Shaping an antibody against PurS

The target is PurS, a subunit of bacterial phosphoribosylformylglycinamidine synthase: MTTQADGAKRWLAQVYVSLKPAVNDPQGLAVRDGLHMLGYDEVDGVRVGKYLTLTLSAPDQATAEARVAAMCEQLLANPVMERYEFQVSEADGEAQPRGEG

The starting binder is an antibody Fv: VH: EVQLVQSGAEVKKPGSSVKVSCKASGYSFISRELHWVRQAPGQGLEWIGEINPASGTAKYNQKFKDRATLTVDKSTSTAYMELSSLRSEDTAVYYCARLPFFFPDPTRDVWGQGTLVTVSS VL: DIQMTQSPSSVSASVGDRVTITCKASQSINNWLAWYQQKPGKSPKLLIYKTPGFYSGVPSRFSDSGSGTDFTLTISSLQPEDFATYFCQQETIDSVTFGGGTKVEIK

In silico complex, binder last:
């Protein structure tokens, strides 16, 4: 029997990153301007964000969540300009479908 | 289901402190910021501050900066708001809330049921 | 900090009336403004936000408009369930600000 390193399980993290409301979004402004040029003048604004899916090894969900939060603080989001949220679920070889609610 | 459940009503004397708790369930507690908002009787909403449960970093409305302290206990998924040097004008319902996050799906705002703090001699 | 000035502070109205509520920001905001409804004895609830989308399930009689510094919420034909207090809310990098509220009450 092979020993699992650190008792690790596989986890799926779904990470959502957006600019804080007061922050200008040049990409969103460019998209809005492009839509106006195509005749979609009803569009008041566009905000662009990031959706990241990560798979990682950790012994339990609490550890996985702590590691993902650290990744967000250090790399995945700019803590001054952006906000993040995430969900962590066990990745038993099947991607978790996005649930209702 | 996401829920924020707050501690019960309190009666306090002027000059004392109060600590209100807010237990989160139904989501990963450290994945979202929590806000504290109060409402004096018959008055509007007043933002006290926010805390990032992952880092423990808090931001405060300047009005409360010297008297309010926001903390979290990650092990119990519980946030706390402590307000010191209480005055009669601090009588209010205190809410914890997970305010809207607008990407990719608008998330629902979630509010605790409110905690009435009454400051009287 | 951005100050949000909400007016009127209260309005007495009858079922079927049009009600307009105004929020003015002390400096331009990027059309990120939320409107909350609060019924007596209840926690506030998000009603509408401006950009980049609407909260689904909002009755069509509610509409919002405005940009920059001036924003309005309009109830085109007031219903019995609309008697409540309404708040605008904006957010900067460092702070959240609510308007002072507008109580819509039965005349």

The site spans a strand surface carrying Y16, S18, R83, E85 and F86, a helix running through E65, A66, A69 and E73, and loops around P21 and R47. Target residues have no prefix, while H: and L: mark the antibody's heavy and light chains. Numbering is sequential along each chain and does not follow an antibody scheme.

All structures and binding outcomes here are computed, not measured. Each variant is made from, and compared with, the parent sequence, meaning the best design so far.

Q: What does H:F101G, in the third heavy-chain loop, do?

A: It is predicted to be tolerated, with no gain, so the parent sequence stays. The phenylalanine lies against Y16, R83, Y84 and E85, whereas glycine only grazes E85. Neighbouring H:F102 picks up Y16, S18 and a backbone hydrogen bond to E85, which may compensate for the missing ring.

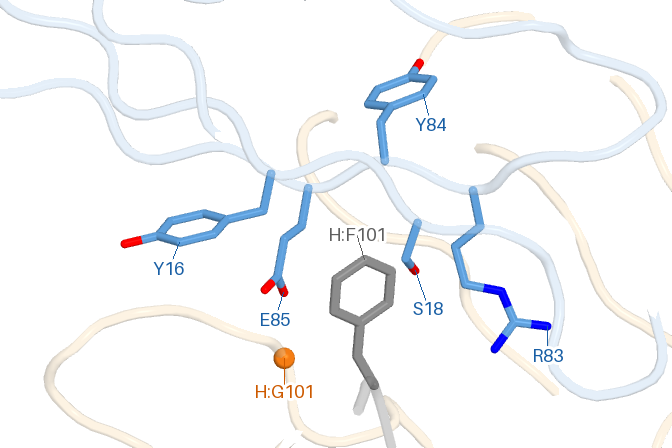
H:F101G near Y16, S18, R83, Y84 and E85, with the old side chain gray, the new residue orange and target residues blue. The close-ups each come from a single predicted structure, whose polar contacts are dashed; the text goes by what most predictions agree on, which may be fewer bonds.

Q: How does L:N30D, in the first light-chain loop, fare?

A: Predicted binding is about the same, and the change is not kept. Asparagine hydrogen-bonds to the backbone of A22, while aspartate, which lacks the amide donor, finds no lasting partner. That bond appears dispensable.

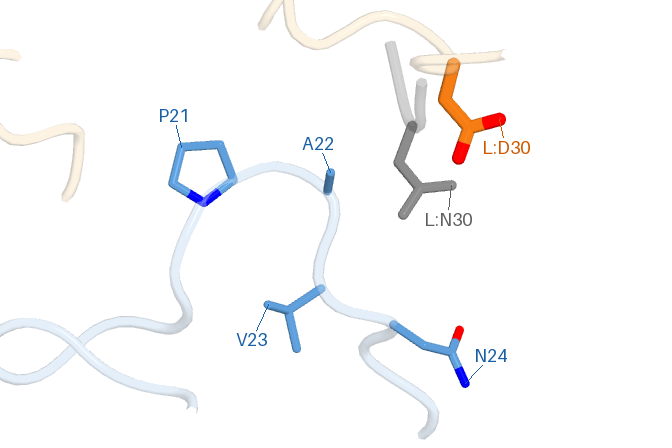
L:N30D beside target residues P21, A22, V23 and N24.

Q: What happens with H:F103L, in the third heavy-chain loop?

A: The predicted effect is neutral, so phenylalanine stays. Its ring rests on S18, G49 and K50, and the smaller leucine makes no consistent contact. The contacts do not explain why this costs so little.

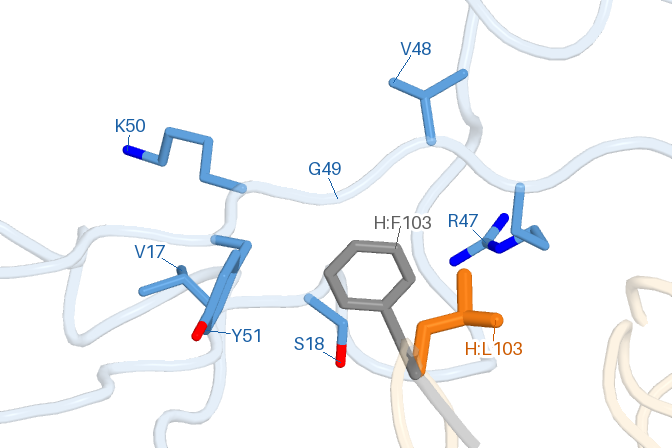
H:F103L with target residues V17, S18 and R47 through Y51.

Q: What comes of H:S28R, in the first heavy-chain loop?

A: A predicted loss, and the variant is dropped. Serine hydrogen-bonds to E65 on the helix. Arginine could in principle pair with that glutamate, but the variant cannot be placed reliably on the target, so its contacts are unknown. Excess bulk is one possible cause.

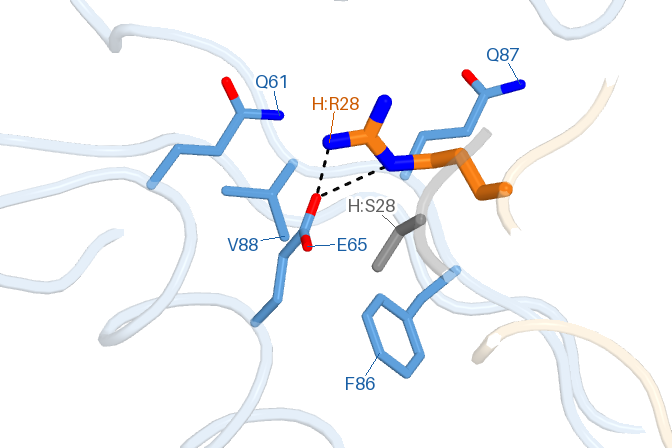
H:S28R near target residues Q61, E65, F86, Q87 and V88.

Q: How do H:S31M and L:I93Y fare together?

A: The pair is predicted to be damaging, and neither change is kept. In the parent sequence, H:S31 sits against F86, and L:I93, in the third light-chain loop, touches V23. Both replacements are larger, but with no trustworthy model of the bound variant, the loss cannot be traced to a contact or to either change.

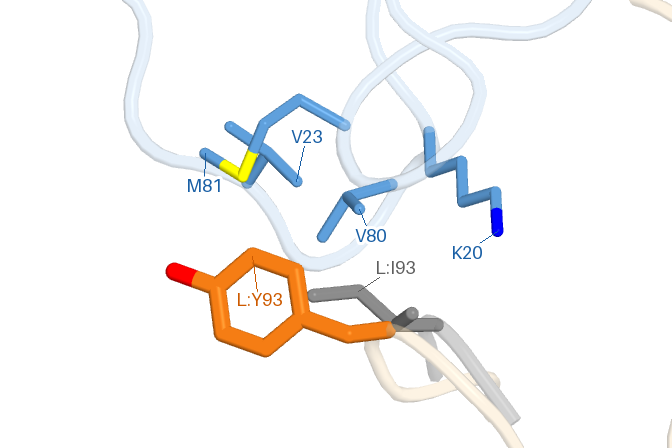
L:I93Y among target residues K20, V23, V80 and M81.

Q: What does H:I30L do in the first heavy-chain loop?

A: It is predicted to boost binding, and the variant becomes the parent sequence. Isoleucine contacts E65 and F86, while leucine settles on A66 and A69 of the helix. H:S31 also gains contact with E85, and H:A54 with E73. Leucine branches farther from the backbone, which may help it reach the shallow nonpolar patch formed by the alanines.

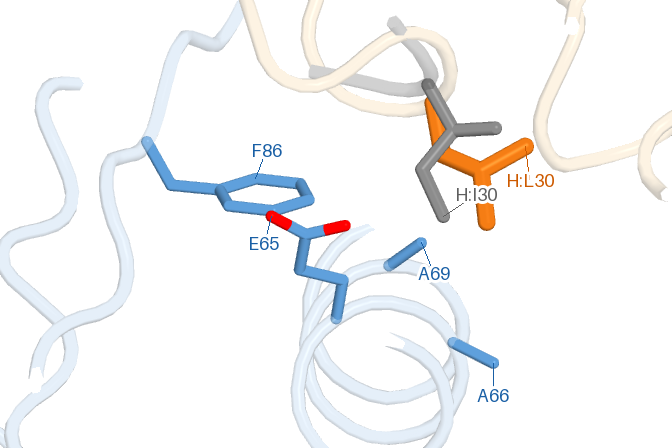
H:I30L with target residues E65, A66, A69 and F86.

Q: What follows from L:T92Y, in the third light-chain loop?

A: A predicted gain, which is carried forward. Threonine scarcely reaches A22, whereas tyrosine lies against both P21 and A22. Aromatic rings pair well with proline, a plausible source of the benefit. The antibody also shifts on the target, gaining a hydrogen bond from H:S31 to the F86 backbone and losing the salt bridge from H:E33 to R83, so the effect may not be purely local.

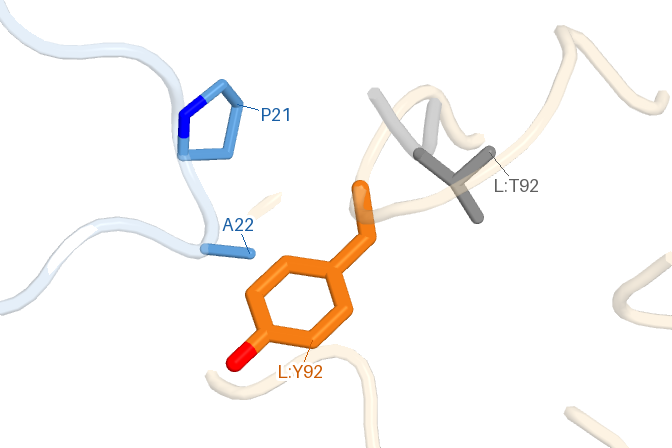
L:T92Y beside P21 and A22, with the old binder laid onto the new pose.

Q: And H:N52R, in the second heavy-chain loop?

A: This change is predicted to be advantageous and joins the parent sequence. Asparagine's hydrogen bond to E73 becomes a salt bridge, and a long, positive side chain probably suits this acidic spot on the helix better than a neutral amide does. Elsewhere, the backbones of L:Y92 and A22 form a hydrogen bond.

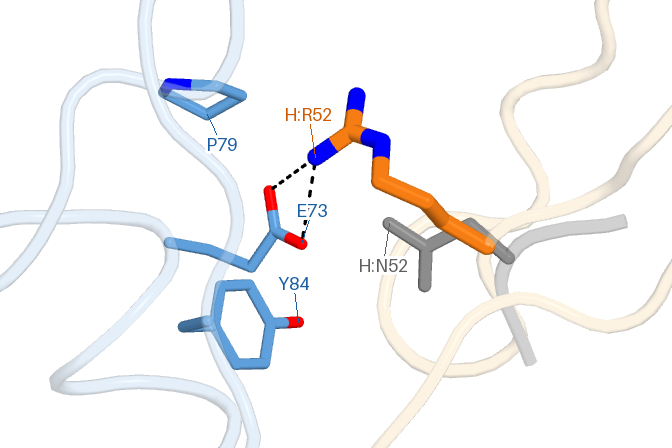
H:N52R near target residues E73, P79 and Y84.

Q: What happens when H:S31R is combined with L:E91Y?

A: Together they are predicted to diminish binding, so both are discarded. H:R31 keeps the contact with F86 and adds a salt bridge to E85, but gives up serine's hydrogen bond to the F86 backbone. In the third light-chain loop, L:Y91 merely brushes P21, where glutamate had a salt bridge to R83. Either sacrifice could outweigh the new charge pair.

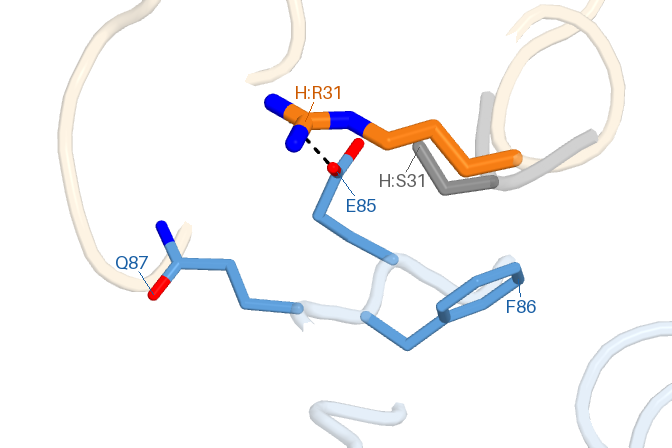
H:S31R alongside target residues E85, F86 and Q87.

Q: What about H:S28A together with H:F101W?

A: The result is a predicted gain, and both changes enter the parent sequence. Alanine stays against E65, though without serine's hydrogen bond or its contact with F86. H:F101, by now resting on S18 and R83, gives way to a tryptophan that lies against P21 and R83 and hydrogen-bonds to S18. An indole offers a broad face and a donor, which seems apt for this partly polar patch, but the benefit cannot be assigned to either change alone.

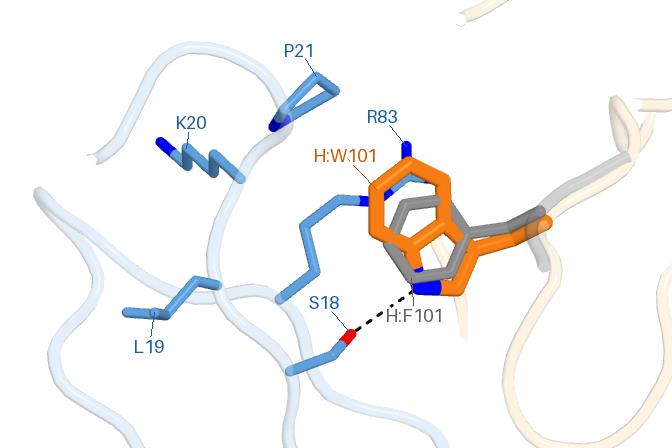
H:F101W with target residues S18 through P21 and R83.

Q: How does H:R108Y, in the third heavy-chain loop, turn out?

A: It is predicted to be damaging, and arginine stays. Its salt bridge to E85 disappears, and tyrosine makes no stable contact in return. H:W101 also loses its hold on S18 and P21, and H:F103 leaves V17, suggesting that the charge pair helps position the whole loop.

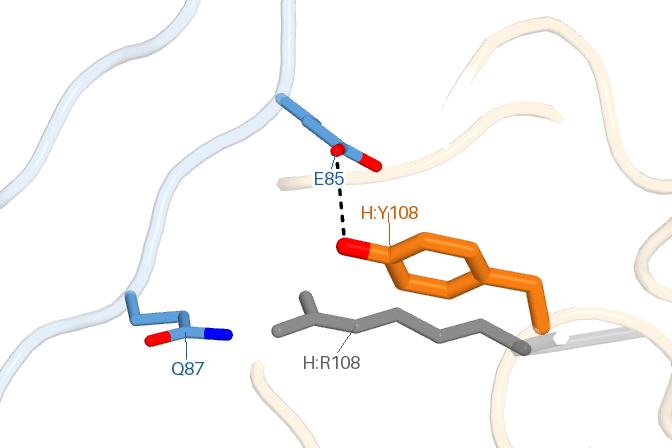
H:R108Y near target residues E85 and Q87.

Q: What do H:W101K and H:F103Y do as a pair?

A: They bring a large predicted loss and are not kept. Lysine touches R83 and hydrogen-bonds to the Y84 backbone, but lacks tryptophan's contacts with S18 and P21. Tyrosine does not retain phenylalanine's seat on Y16, V17, S18 and K50. The salt bridge from H:R108 to E85 goes too, as does the one from H:E33 to R83, which the parent sequence had regained. The damage may reflect this wider disruption, and each change's share is unknown.

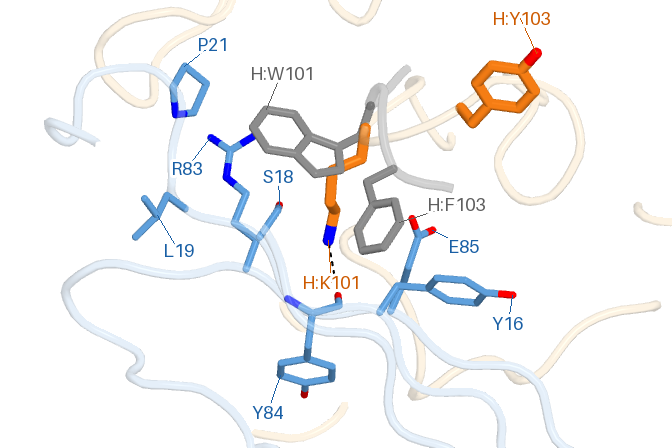
H:W101K and H:F103Y with target residues including Y16, S18, P21, R83 and Y84.

Q: What is the effect of H:A28Y?

A: It is predicted to diminish binding, so alanine remains. Alanine touches only E65, while tyrosine also reaches Q61, Q87 and V88 and hydrogen-bonds to the V88 backbone. These added contacts do not account for a loss. Taken with the arginine variant, the result suggests that this position prefers a small side chain.

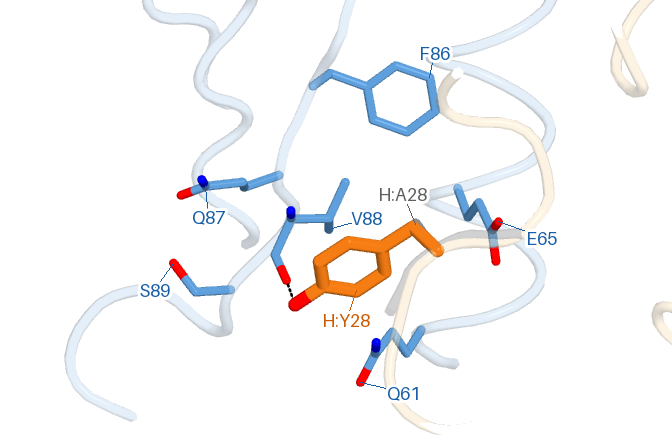
H:A28Y among target residues Q61, E65 and F86 through S89.

Q: How does H:E33Q, in the first heavy-chain loop, fare?

A: It is predicted to be tolerated, without an advantage, and is not adopted. Glutamate's salt bridge to R83 dwindles to a glancing contact with neutral glutamine. Meanwhile, H:R32 no longer sits close to the similarly charged R83, so reduced repulsion may offset the lost attraction.

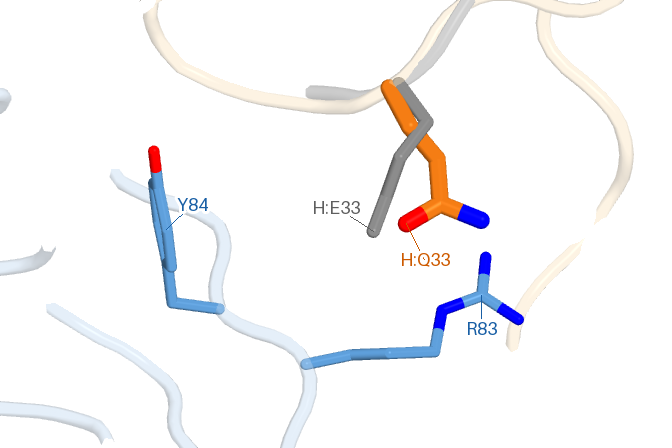
H:E33Q beside target residues R83 and Y84.

Q: What does H:S31V do?

A: The predicted loss is large, and serine is retained. Both residues sit against F86, and the variant adds contacts from H:W101 to K20 and from H:P104 to E85, so the contacts offer no clear explanation. Serine's hydroxyl bonds to the F86 backbone in several other models. A small polar residue may therefore suit this spot, which would also fit the paired variants carrying methionine or arginine here.

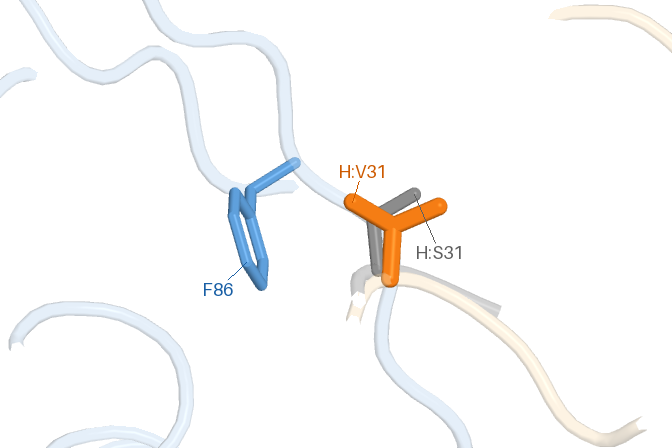
H:S31V next to target residue F86.

Q: What comes of L:G53L, in the second light-chain loop?

A: Predicted binding hardly moves, and the parent sequence stands. Leucine rests against G45, V46 and R47, which glycine only skims, but L:W32 loses its contact with R47. One contact may simply be traded for another.

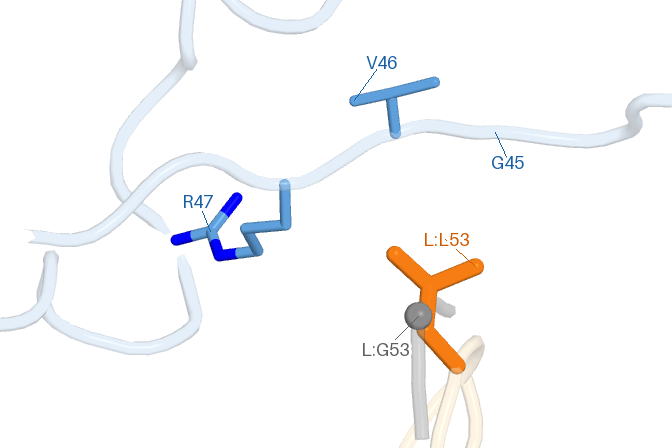
L:G53L with target residues G45, V46 and R47.

Q: What happens with H:A54Y, in the second heavy-chain loop?

A: There is no clear predicted gain or loss, so alanine stays. Tyrosine keeps the contact with E73 and extends along the helix to A69 and A70. There seems to be room for a ring here, but little reward for it.

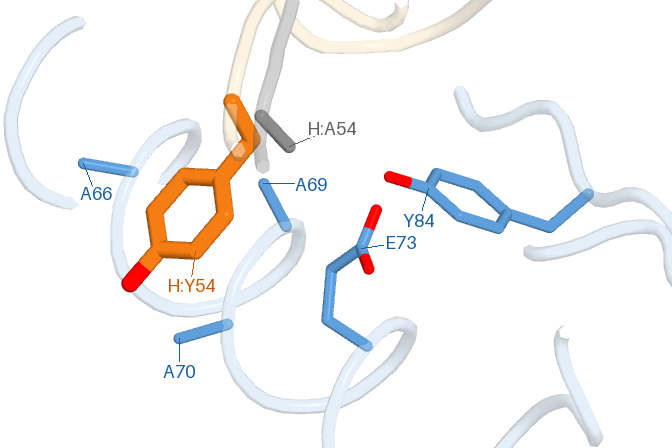
H:A54Y near target residues A66, A69, A70, E73 and Y84.

The best design overall carries H:S28A, H:I30L, H:N52R, H:F101W and L:T92Y. It shows a large predicted gain over the starting antibody, and its interface is modelled with confidence.

Its sequence is: VH: EVQLVQSGAEVKKPGSSVKVSCKASGYAFLSRELHWVRQAPGQGLEWIGEIRPASGTAKYNQKFKDRATLTVDKSTSTAYMELSSLRSEDTAVYYCARLPWFFPDPTRDVWGQGTLVTVSS VL: DIQMTQSPSSVSASVGDRVTITCKASQSINNWLAWYQQKPGKSPKLLIYKTPGFYSGVPSRFSDSGSGTDFTLTISSLQPEDFATYFCQQEYIDSVTFGGGTKVEIK

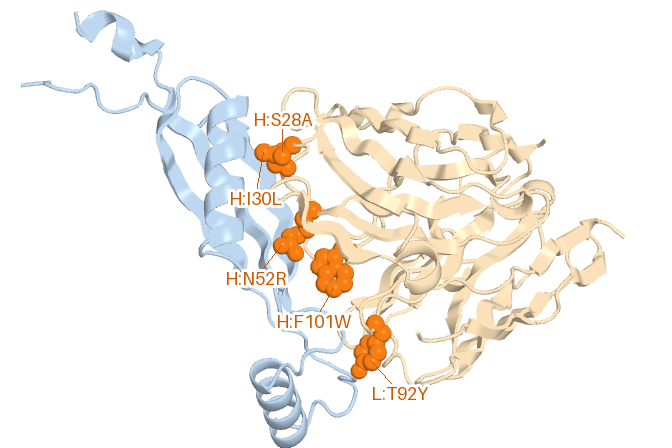
The whole final complex, with the target pale blue, the binder pale orange and side chains that differ from the start as orange spheres.

On the PurS helix, the predictions favor a nonpolar side chain shaped to meet A66 and A69, as H:L30 is, and a positive partner for E73, supplied by H:R52. Around P21 and the neighbouring strand, they favor aromatic rings: L:Y92 covers P21 and A22, H:W101 spans S18, P21 and R83, and H:F103 lies across Y16 to S18 and K50. The case for the heavy-chain rings is less direct, since tryptophan arrives together with H:A28, and smaller residues are tolerated at H:101 and H:103 in the starting antibody.

The charged strand residues are met by opposite charges. The predictions favor keeping H:R108 opposite E85. R83 pairs with L:E91 and H:E33, although the latter can become glutamine at little predicted cost.

The predictions also favor small residues at H:28 and H:31. They argue against arginine or tyrosine at H:28, against replacing H:S31 even with valine, and against combining lysine at H:101 with tyrosine at H:103. Extra bulk at L:53 or H:54 brings no predicted benefit, so covering more of this target is not enough by itself.